# Fitting a nanobody to an antibiotic biosynthesis monooxygenase

How does a binder grip a surface where greasy side chains lie next to charged ones? Nonpolar groups favor burial, while charges need water or a polar partner. This site, on an antibiotic biosynthesis monooxygenase from unclassified Chloroflexota, mixes phenylalanines, leucines and methionines with arginines.

Target sequence: MITLTAKLTAAEGKADAMQAALVKMIAEVQAKEPGVMQYALHSVEGQPGVFFFYEQYADDAAFAAHRTTDHMKAFGAALGDLMDGRMELTRLNYIDGVKR

Starting nanobody: QVQLVESGGGLVQPGGSLRLSCAASGFSIGQYDINWYRQVPGQGLEWVTSINEFGFTFYADSVKGRFTVSRDNPKSTVSLQMNSLKPEDTGVYYCMAPEMNTERPKHWGQGTQVTVSS

Here is the predicted structure of the unmutated complex.
Amino acid sequence: MITLTAKLTAAEGKADAMQAALVKMIAEVQAKEPGVMQYALHSVEGQPGVFFFYEQYADDAAFAAHRTTDHMKAFGAALGDLMDGRMELTRLNYIDGVKR
Amino acid sequence: QVQLVESGGGLVQPGGSLRLSCAASGFSIGQYDINWYRQVPGQGLEWVTSINEFGFTFYADSVKGRFTVSRDNPKSTVSLQMNSLKPEDTGVYYCMAPEMNTERPKHWGQGTQVTVSS
């Protein structure tokens, strides 16, 4: 299980375009990547234009496959126009959690 | 022990191309952002480009459109393709891996010299 978070800050005037691109990414992941166990997009309260993903991948193979998809390549090509600065990634070690 | 080793530098004429390589050992390169910096003679270090764990790339304005960074995780390498080289690109190029989950520099290569001169 690979767990990480990603924080993205939209460039000025690009928040709606960033959100649309990220929602499209979620649809592609849902349709094409069964190895992605969580892919949850959030806005950050009090920080307009800041987006936050919580992501879980079943294993190293699922993470490697995610990186090579056409939808990830397409999103990567658009990032220069959508984003202010660089994406902030944090690797996490899963310990435990509530299951419902 | 984490090690990074750059290679592929050399002398090239303006307008030429070079391909630099950063080879990693002692860790899984796929878990790290990898950065290229350059030291221009008589100046400090300048950030050039970065590639993150997802393979997304980021470039300084001075090199955007001319340089392309890529990673090959199975081979534990990151490559920097430098096209349309200018005398201003002359310097020692370093690859760097930050501390995990930070942007704080931690592991540096020894550097490779790039000289752009007629």

All structures and binding outcomes here come from computer prediction rather than measurement. Numbering is sequential along each chain, not by an antibody convention.

At the start, the binder's CDR2 loop sets Phe54 among target Leu4, Phe63, His66, Met72, Met87 and Leu89, and Phe56 against Met72, Phe75, Gly76, Leu79 and Met87. Binder Asn35, Trp47, Ser50, Phe58 and Glu103 surround target Arg86, while binder Gln31, Glu53, Met100 and Asn101 meet target Arg91. Each round modifies the best design so far, and its predicted outcome is relative to that design.

## Round 1: S50G and F56K

Problem: How would you rate S50G and F56K as changes to binding?

Solution: Very harmful, most likely, with no reliable pose predicted. Glycine cannot make Ser50's side-chain hydrogen bond to target Arg86, and lysine brings a charge to Phe56's nonpolar surroundings. Either could be responsible.

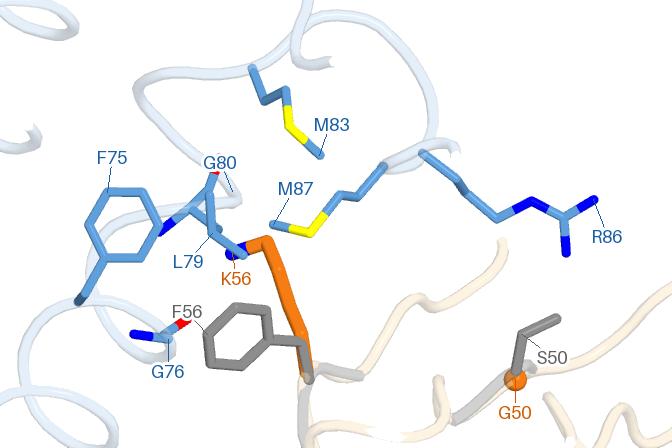
F56K and S50G on the earlier pose near target Phe75, Leu79 and Arg86, with old side chains gray, new ones orange and target residues blue. In every panel, a dashed line is a polar contact in that particular model; the text counts only contacts that most of the models share.

## Round 2: F56M and F58T

Problem: If the binder carried F56M and F58T, would predicted binding strengthen?

Solution: No, it would weaken greatly, and the binder cannot be placed with confidence. Methionine is greasy but lacks Phe56's flat ring, while threonine is much smaller than Phe58, which rests on target Met83 and Arg86. Greasiness alone may not make up for the lost rings.

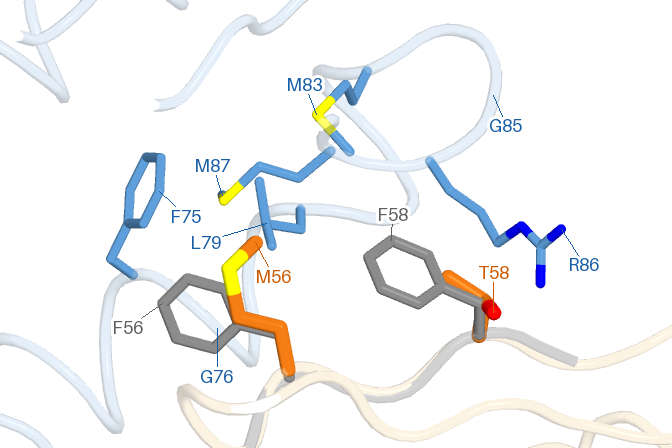
F56M and F58T on the earlier pose, beside target Leu79, Met83 and Arg86.

## Round 3: G30K, N35T and N52S

Problem: Would G30K, N35T and N52S be worth keeping?

Solution: No, predicted binding declines sharply and the pose becomes uncertain. In CDR1, Gly30 only grazes target Arg91, and lysine adds positive charge near an arginine-rich surface. The shorter replacements may also give up Asn35's hydrogen bond to target Arg86 and Asn52's contact with target Leu89.

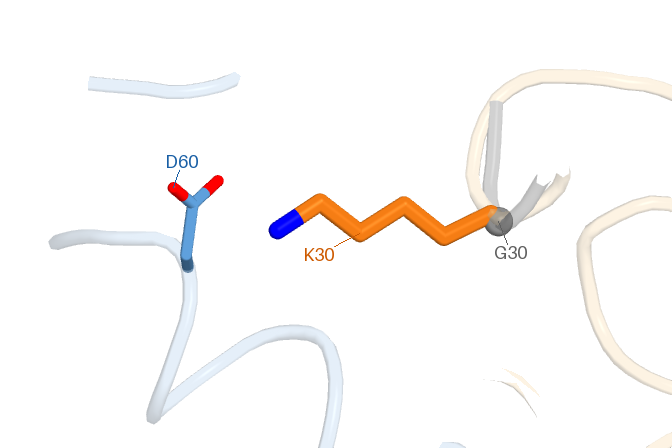
G30K on the earlier pose, with target Asp60.

## Round 4: F54V and F56Y

Problem: Weaker or stronger: the binder with F54V and F56Y?

Solution: Much weaker, in the prediction, with no dependable pose. Valine probably underfills Phe54's space beside target Phe63 and Leu89, and tyrosine adds a hydroxyl near target Phe75 and Leu79. Their effects cannot be separated.

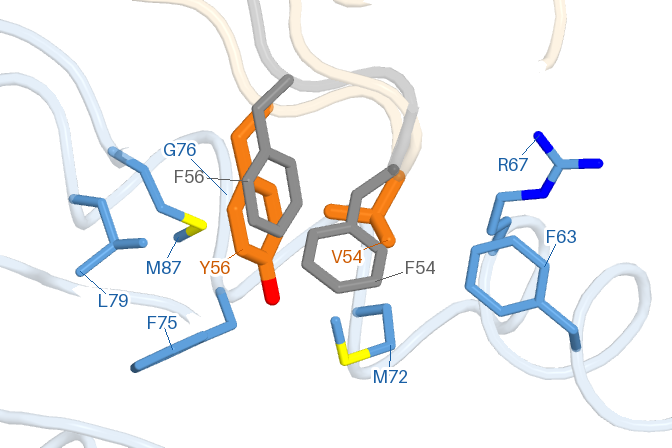
F56Y and F54V among target Phe63, Met72, Phe75 and Leu79.

## Round 5: F56H and N101H

Problem: Hypothetically, would F56H and N101H make binding worse or better?

Solution: Far worse, as modelled, and no convincing complex emerges. Histidine is smaller and more polar than Phe56. In CDR3, it may also disrupt Asn101's fit against target Thr90 and its hydrogen bond to the Arg91 backbone.

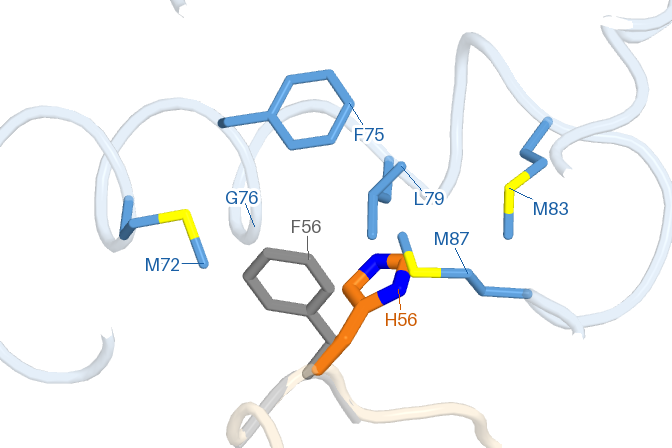
F56H on the earlier pose, near target Met72, Phe75 and Leu79.

## Round 6: G30L and N35D

Problem: How would you rate G30L and N35D?

Solution: Harmful, most likely. Asp35 turns a hydrogen bond with target Arg86 into a salt bridge, Leu30 just brushes target Arg67, and binder Phe58 reaches target Met87. However, binder Asn101 stops nestling against target Thr90 and Arg91, which may outweigh those gains.

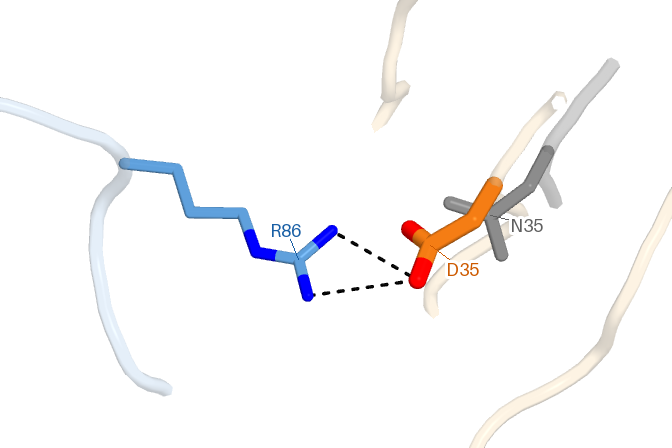
N35D beside target Arg86.

## Round 7: E53I and E103S

Problem: With E53I and E103S, would predicted binding get stronger?

Solution: No, it would stay about the same. Ile53 lies against target Phe63 and Leu89, giving up Glu53's salt bridge to Arg91 and backbone hydrogen bond to Arg67. Ser103 loses the salt bridge to target Arg86. Binder Phe54 gains target Arg67, while Gln31 leaves Arg91. Nonpolar gains may offset the polar losses.

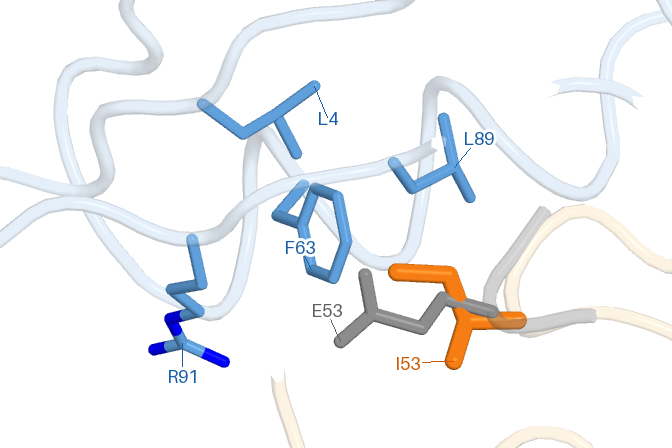
E53I near target Phe63, Leu89 and Arg91.

## Round 8: G30M and F54P

Problem: If G30M and F54P were adopted, would they be worth keeping?

Solution: No, computed binding falls steeply, without a trustworthy pose. Proline removes the ring seated among target Phe63, His66 and Met72 and constrains the CDR2 backbone. That seems the likelier cause, though methionine also adds bulk where Gly30 hardly meets the target.

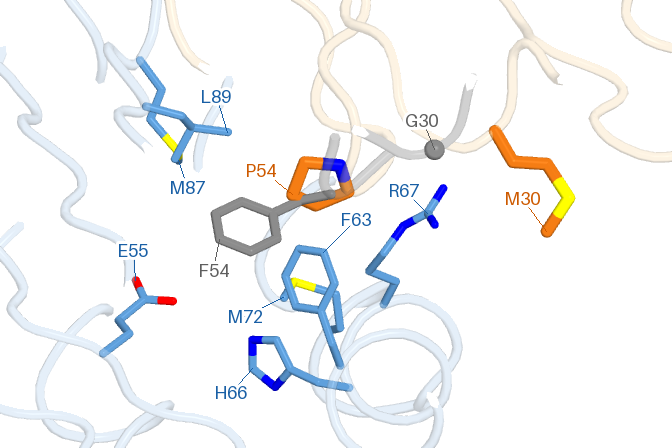
F54P and G30M with target Phe63, His66, Met72 and Leu89.

## Round 9: D33S and G55E

Problem: Weaker or stronger with D33S and G55E?

Solution: Neither, by prediction. Asp33 only skims target Leu89, and Ser33, Gly55 and Glu55 make no lasting target contact. Binder Asn52 loses target Leu89 and Glu53 loses its Arg91 salt bridge, while Phe54 gains Arg67. These shifts apparently cost little overall.

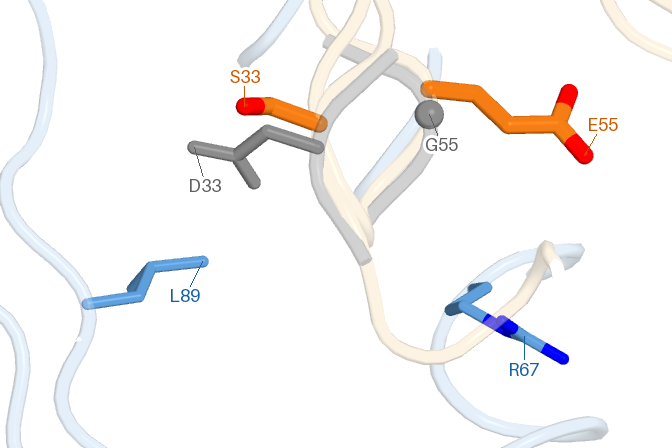
D33S and G55E with target Arg67 and Leu89.

## Round 10: Q31D and N52L

Problem: Would Q31D and N52L make the binder worse or better?

Solution: Much worse, as predicted, leaving the pose unresolved. Aspartate shortens the side chain resting on target Arg91. Leucine looks suited to target Leu89, but Asn52's polar group may help shape CDR2. The contacts do not settle the cause.

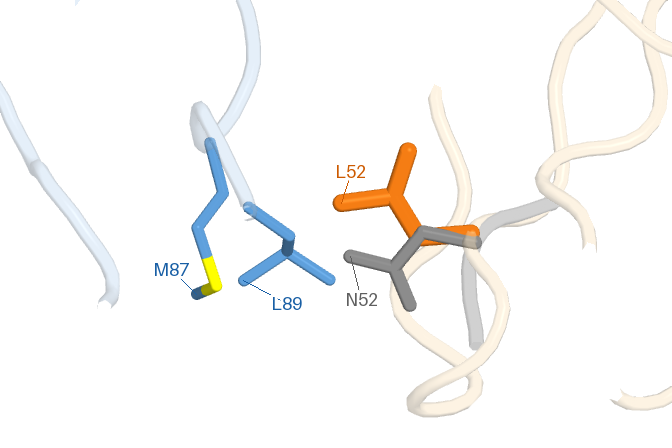
N52L on the earlier pose, beside target Met87 and Leu89.

## Round 11: G30E and S50E

Problem: How would you rate G30E and S50E?

Solution: Beneficial, most likely, and this becomes the best design so far. Glu30 lies along target Arg67, forming a salt bridge and a backbone hydrogen bond. Glu50 presses against target Arg86, replacing serine's hydrogen bond with a salt bridge, and binder Phe58 gains target Met87. Glutamate's charge and reach plausibly suit both arginines.

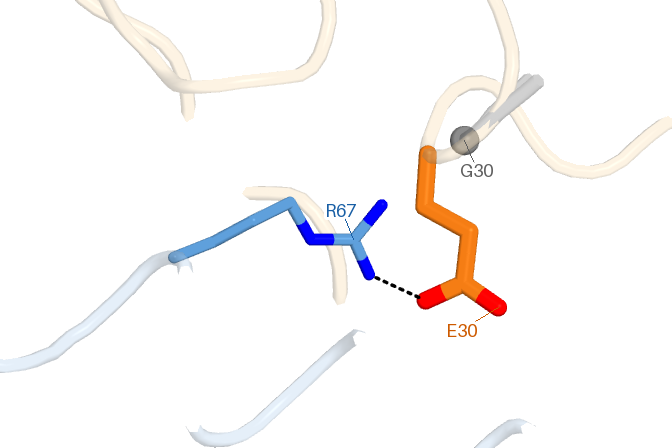
G30E beside target Arg67.

## Round 12: Q31D, E53I and M100I

Problem: If the binder carried Q31D, E53I and M100I, would predicted binding strengthen?

Solution: Yes, it would, and all three are carried forward. Ile53 gives up the salt bridge to target Arg91 and contact with Phe63, keeps Leu89 and makes a backbone hydrogen bond to Arg67. Asp31 grazes target Arg91 and Ile100 leans on it, as their predecessors do. Isoleucine may suit the nonpolar edge better, but no replacement earns the credit alone.

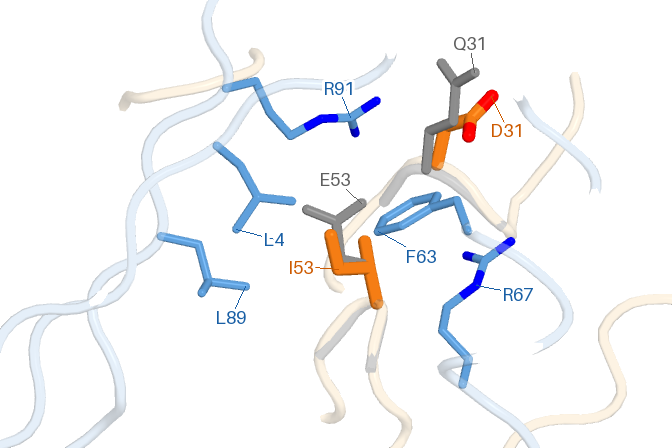
E53I and Q31D near target Arg67, Leu89 and Arg91.

## Round 13: D33V and F58E

Problem: Would D33V and F58E be worth adopting?

Solution: No, expected binding declines greatly. Glu58 touches target Gly85 and Arg86 but abandons Phe58's contacts with Leu79 and Met87, and Val33 has no steady partner. Binder Asn35 loses its hydrogen bond to target Arg86, and Ile100 leaves Arg91. An acid near an arginine seems a poor trade for a well-seated ring.

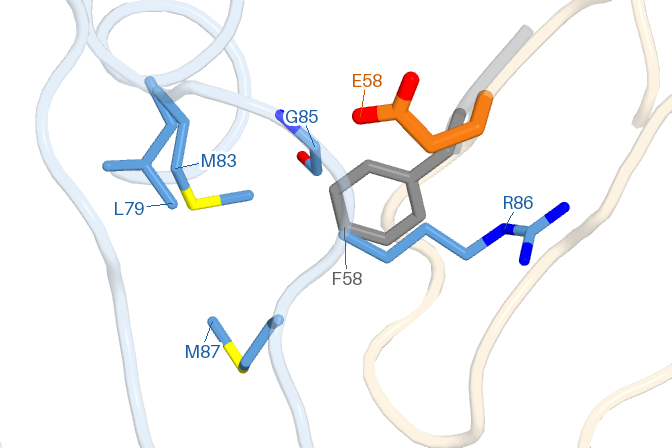
F58E near target Leu79, Gly85, Arg86 and Met87.

## Round 14: E50S and T102P

Problem: Weaker or stronger with E50S and T102P?

Solution: Weaker, as computed. Ser50 loses the salt bridge and hardly reaches target Arg86. Pro102 brushes target Thr90, where Thr102 has no steady contact, but neighboring Asn101 loses its hold on Thr90 and Arg91. A salt bridge from binder Asp31 to target Arg67, and contacts from Trp47 and Phe58 to Gly85, apparently cannot compensate.

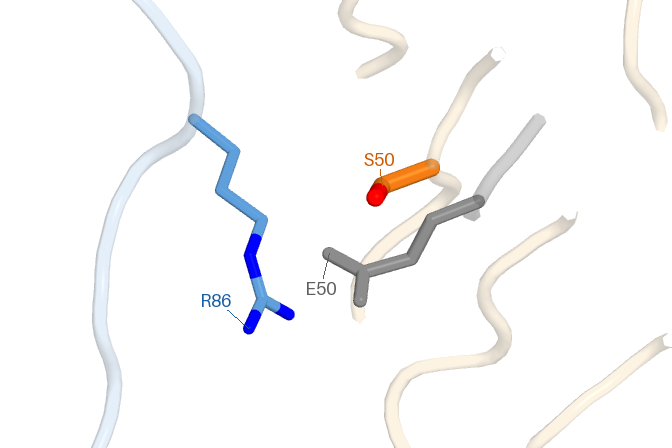
E50S beside target Arg86.

## Round 15: E103D and R104K

Problem: Hypothetically, would E103D and R104K make binding worse or better?

Solution: Neither, in the model. The shorter Asp103 loses the salt bridge to target Arg86, and position 104 makes no steady contact before or after. That bridge seems dispensable, perhaps because binder Glu50 already pairs with Arg86.

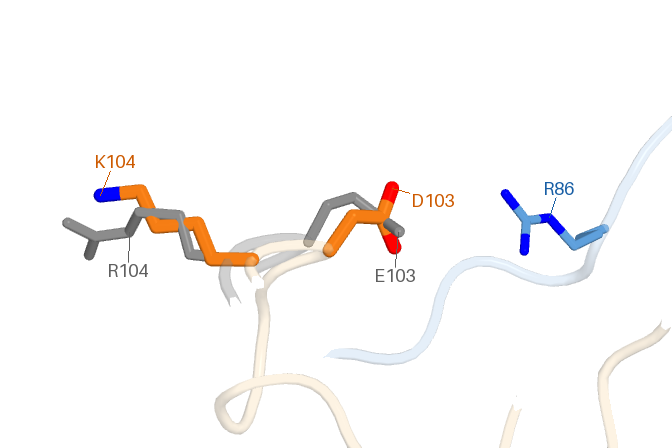
E103D and R104K with target Arg86.

## Round 16: E50S and R104K

Problem: How would you rate E50S and R104K?

Solution: Harmful, most likely. Ser50 hydrogen-bonds to target Arg86 but lacks glutamate's salt bridge and close fit. Lys104 stays clear of the target and also appears in neutral round 15, so losing Glu50 is the probable cause.

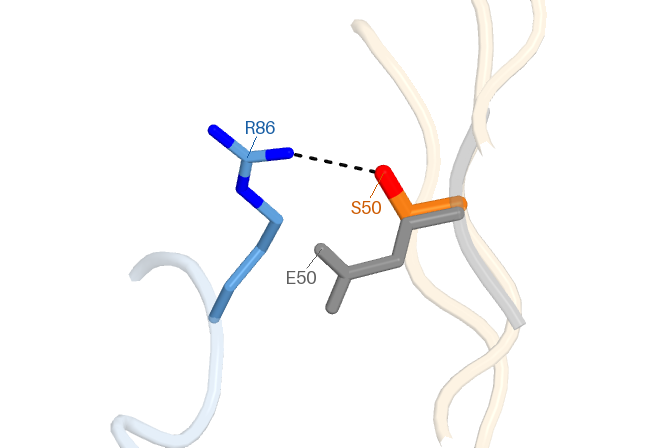
E50S next to target Arg86.

## Round 17: I53D, F56S and N101T

Problem: With I53D, F56S and N101T, would predicted binding get stronger?

Solution: No, it would be far weaker, with no credible pose. Aspartate brings charge beside target Leu89, serine removes the ring against Phe75 and Leu79, and threonine may miss the Arg91 backbone. Any of these could contribute.

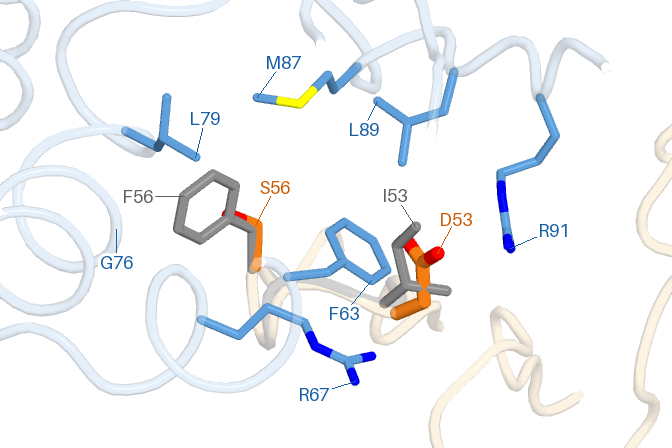
F56S and I53D on the earlier pose, near target Phe63, Leu79 and Leu89.

## Round 18: D33I, E50L and F56Q

Problem: Would D33I, E50L and F56Q be worth keeping?

Solution: No, modelled binding drops heavily and the binder's placement is uncertain. Leucine cannot form Glu50's salt bridge with target Arg86, and glutamine offers a polar amide to Phe56's greasy patch. Both seem more consequential than replacing Asp33, which scarcely touches target Leu89.

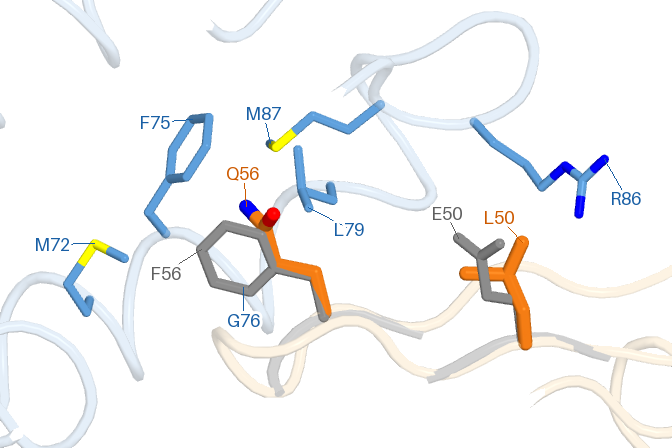
F56Q and E50L on the earlier pose, near target Phe75, Leu79 and Arg86.

## The resulting design

The best design overall comes from round 12 and carries G30E, Q31D, S50E, E53I and M100I. It is predicted to bind far better than the starting nanobody, with moderate confidence in the interface.

Final sequence: QVQLVESGGGLVQPGGSLRLSCAASGFSIEDYDINWYRQVPGQGLEWVTEINIFGFTFYADSVKGRFTVSRDNPKSTVSLQMNSLKPEDTGVYYCMAPEINTERPKHWGQGTQVTVSS

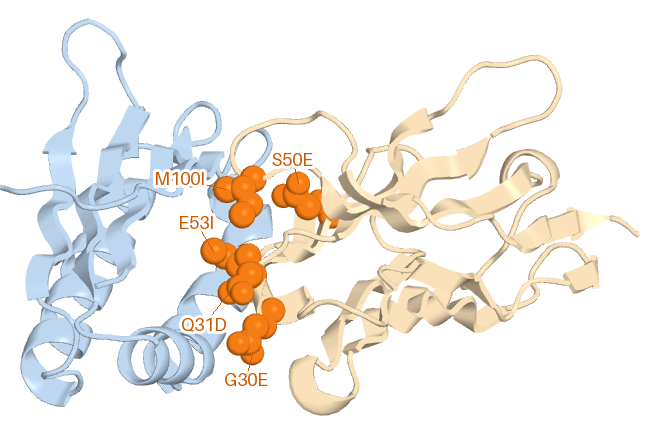
The final complex, with the target pale blue, the binder pale orange and side chains that differ from the start as orange spheres.

## What this target wants

The predictions favor phenylalanines at binder positions 54, 56 and 58, covering the nonpolar surface from target Phe63 and Leu89 across to Leu79 and Met87. Every variant that replaces one fares far worse, although each carries other replacements too.

Around these rings, the predictions favor glutamate at binder position 50, paired with target Arg86 and supported by binder Asn35 and Trp47. Binder Asn52 and Ile53 sit against target Leu89, while Ile100 and Asn101 hold the strand at Arg91. Glu30 is also retained, though its only final contact is a backbone hydrogen bond to target Arg67. Binder positions 55, 103 and 104 appear more tolerant.

The predictions argue against shrinking the rings or making them polar, removing the charge at position 50, and disturbing Asn101's fit. Extra acids are no general remedy, and seem useful only where they reach an arginine without displacing nonpolar contacts.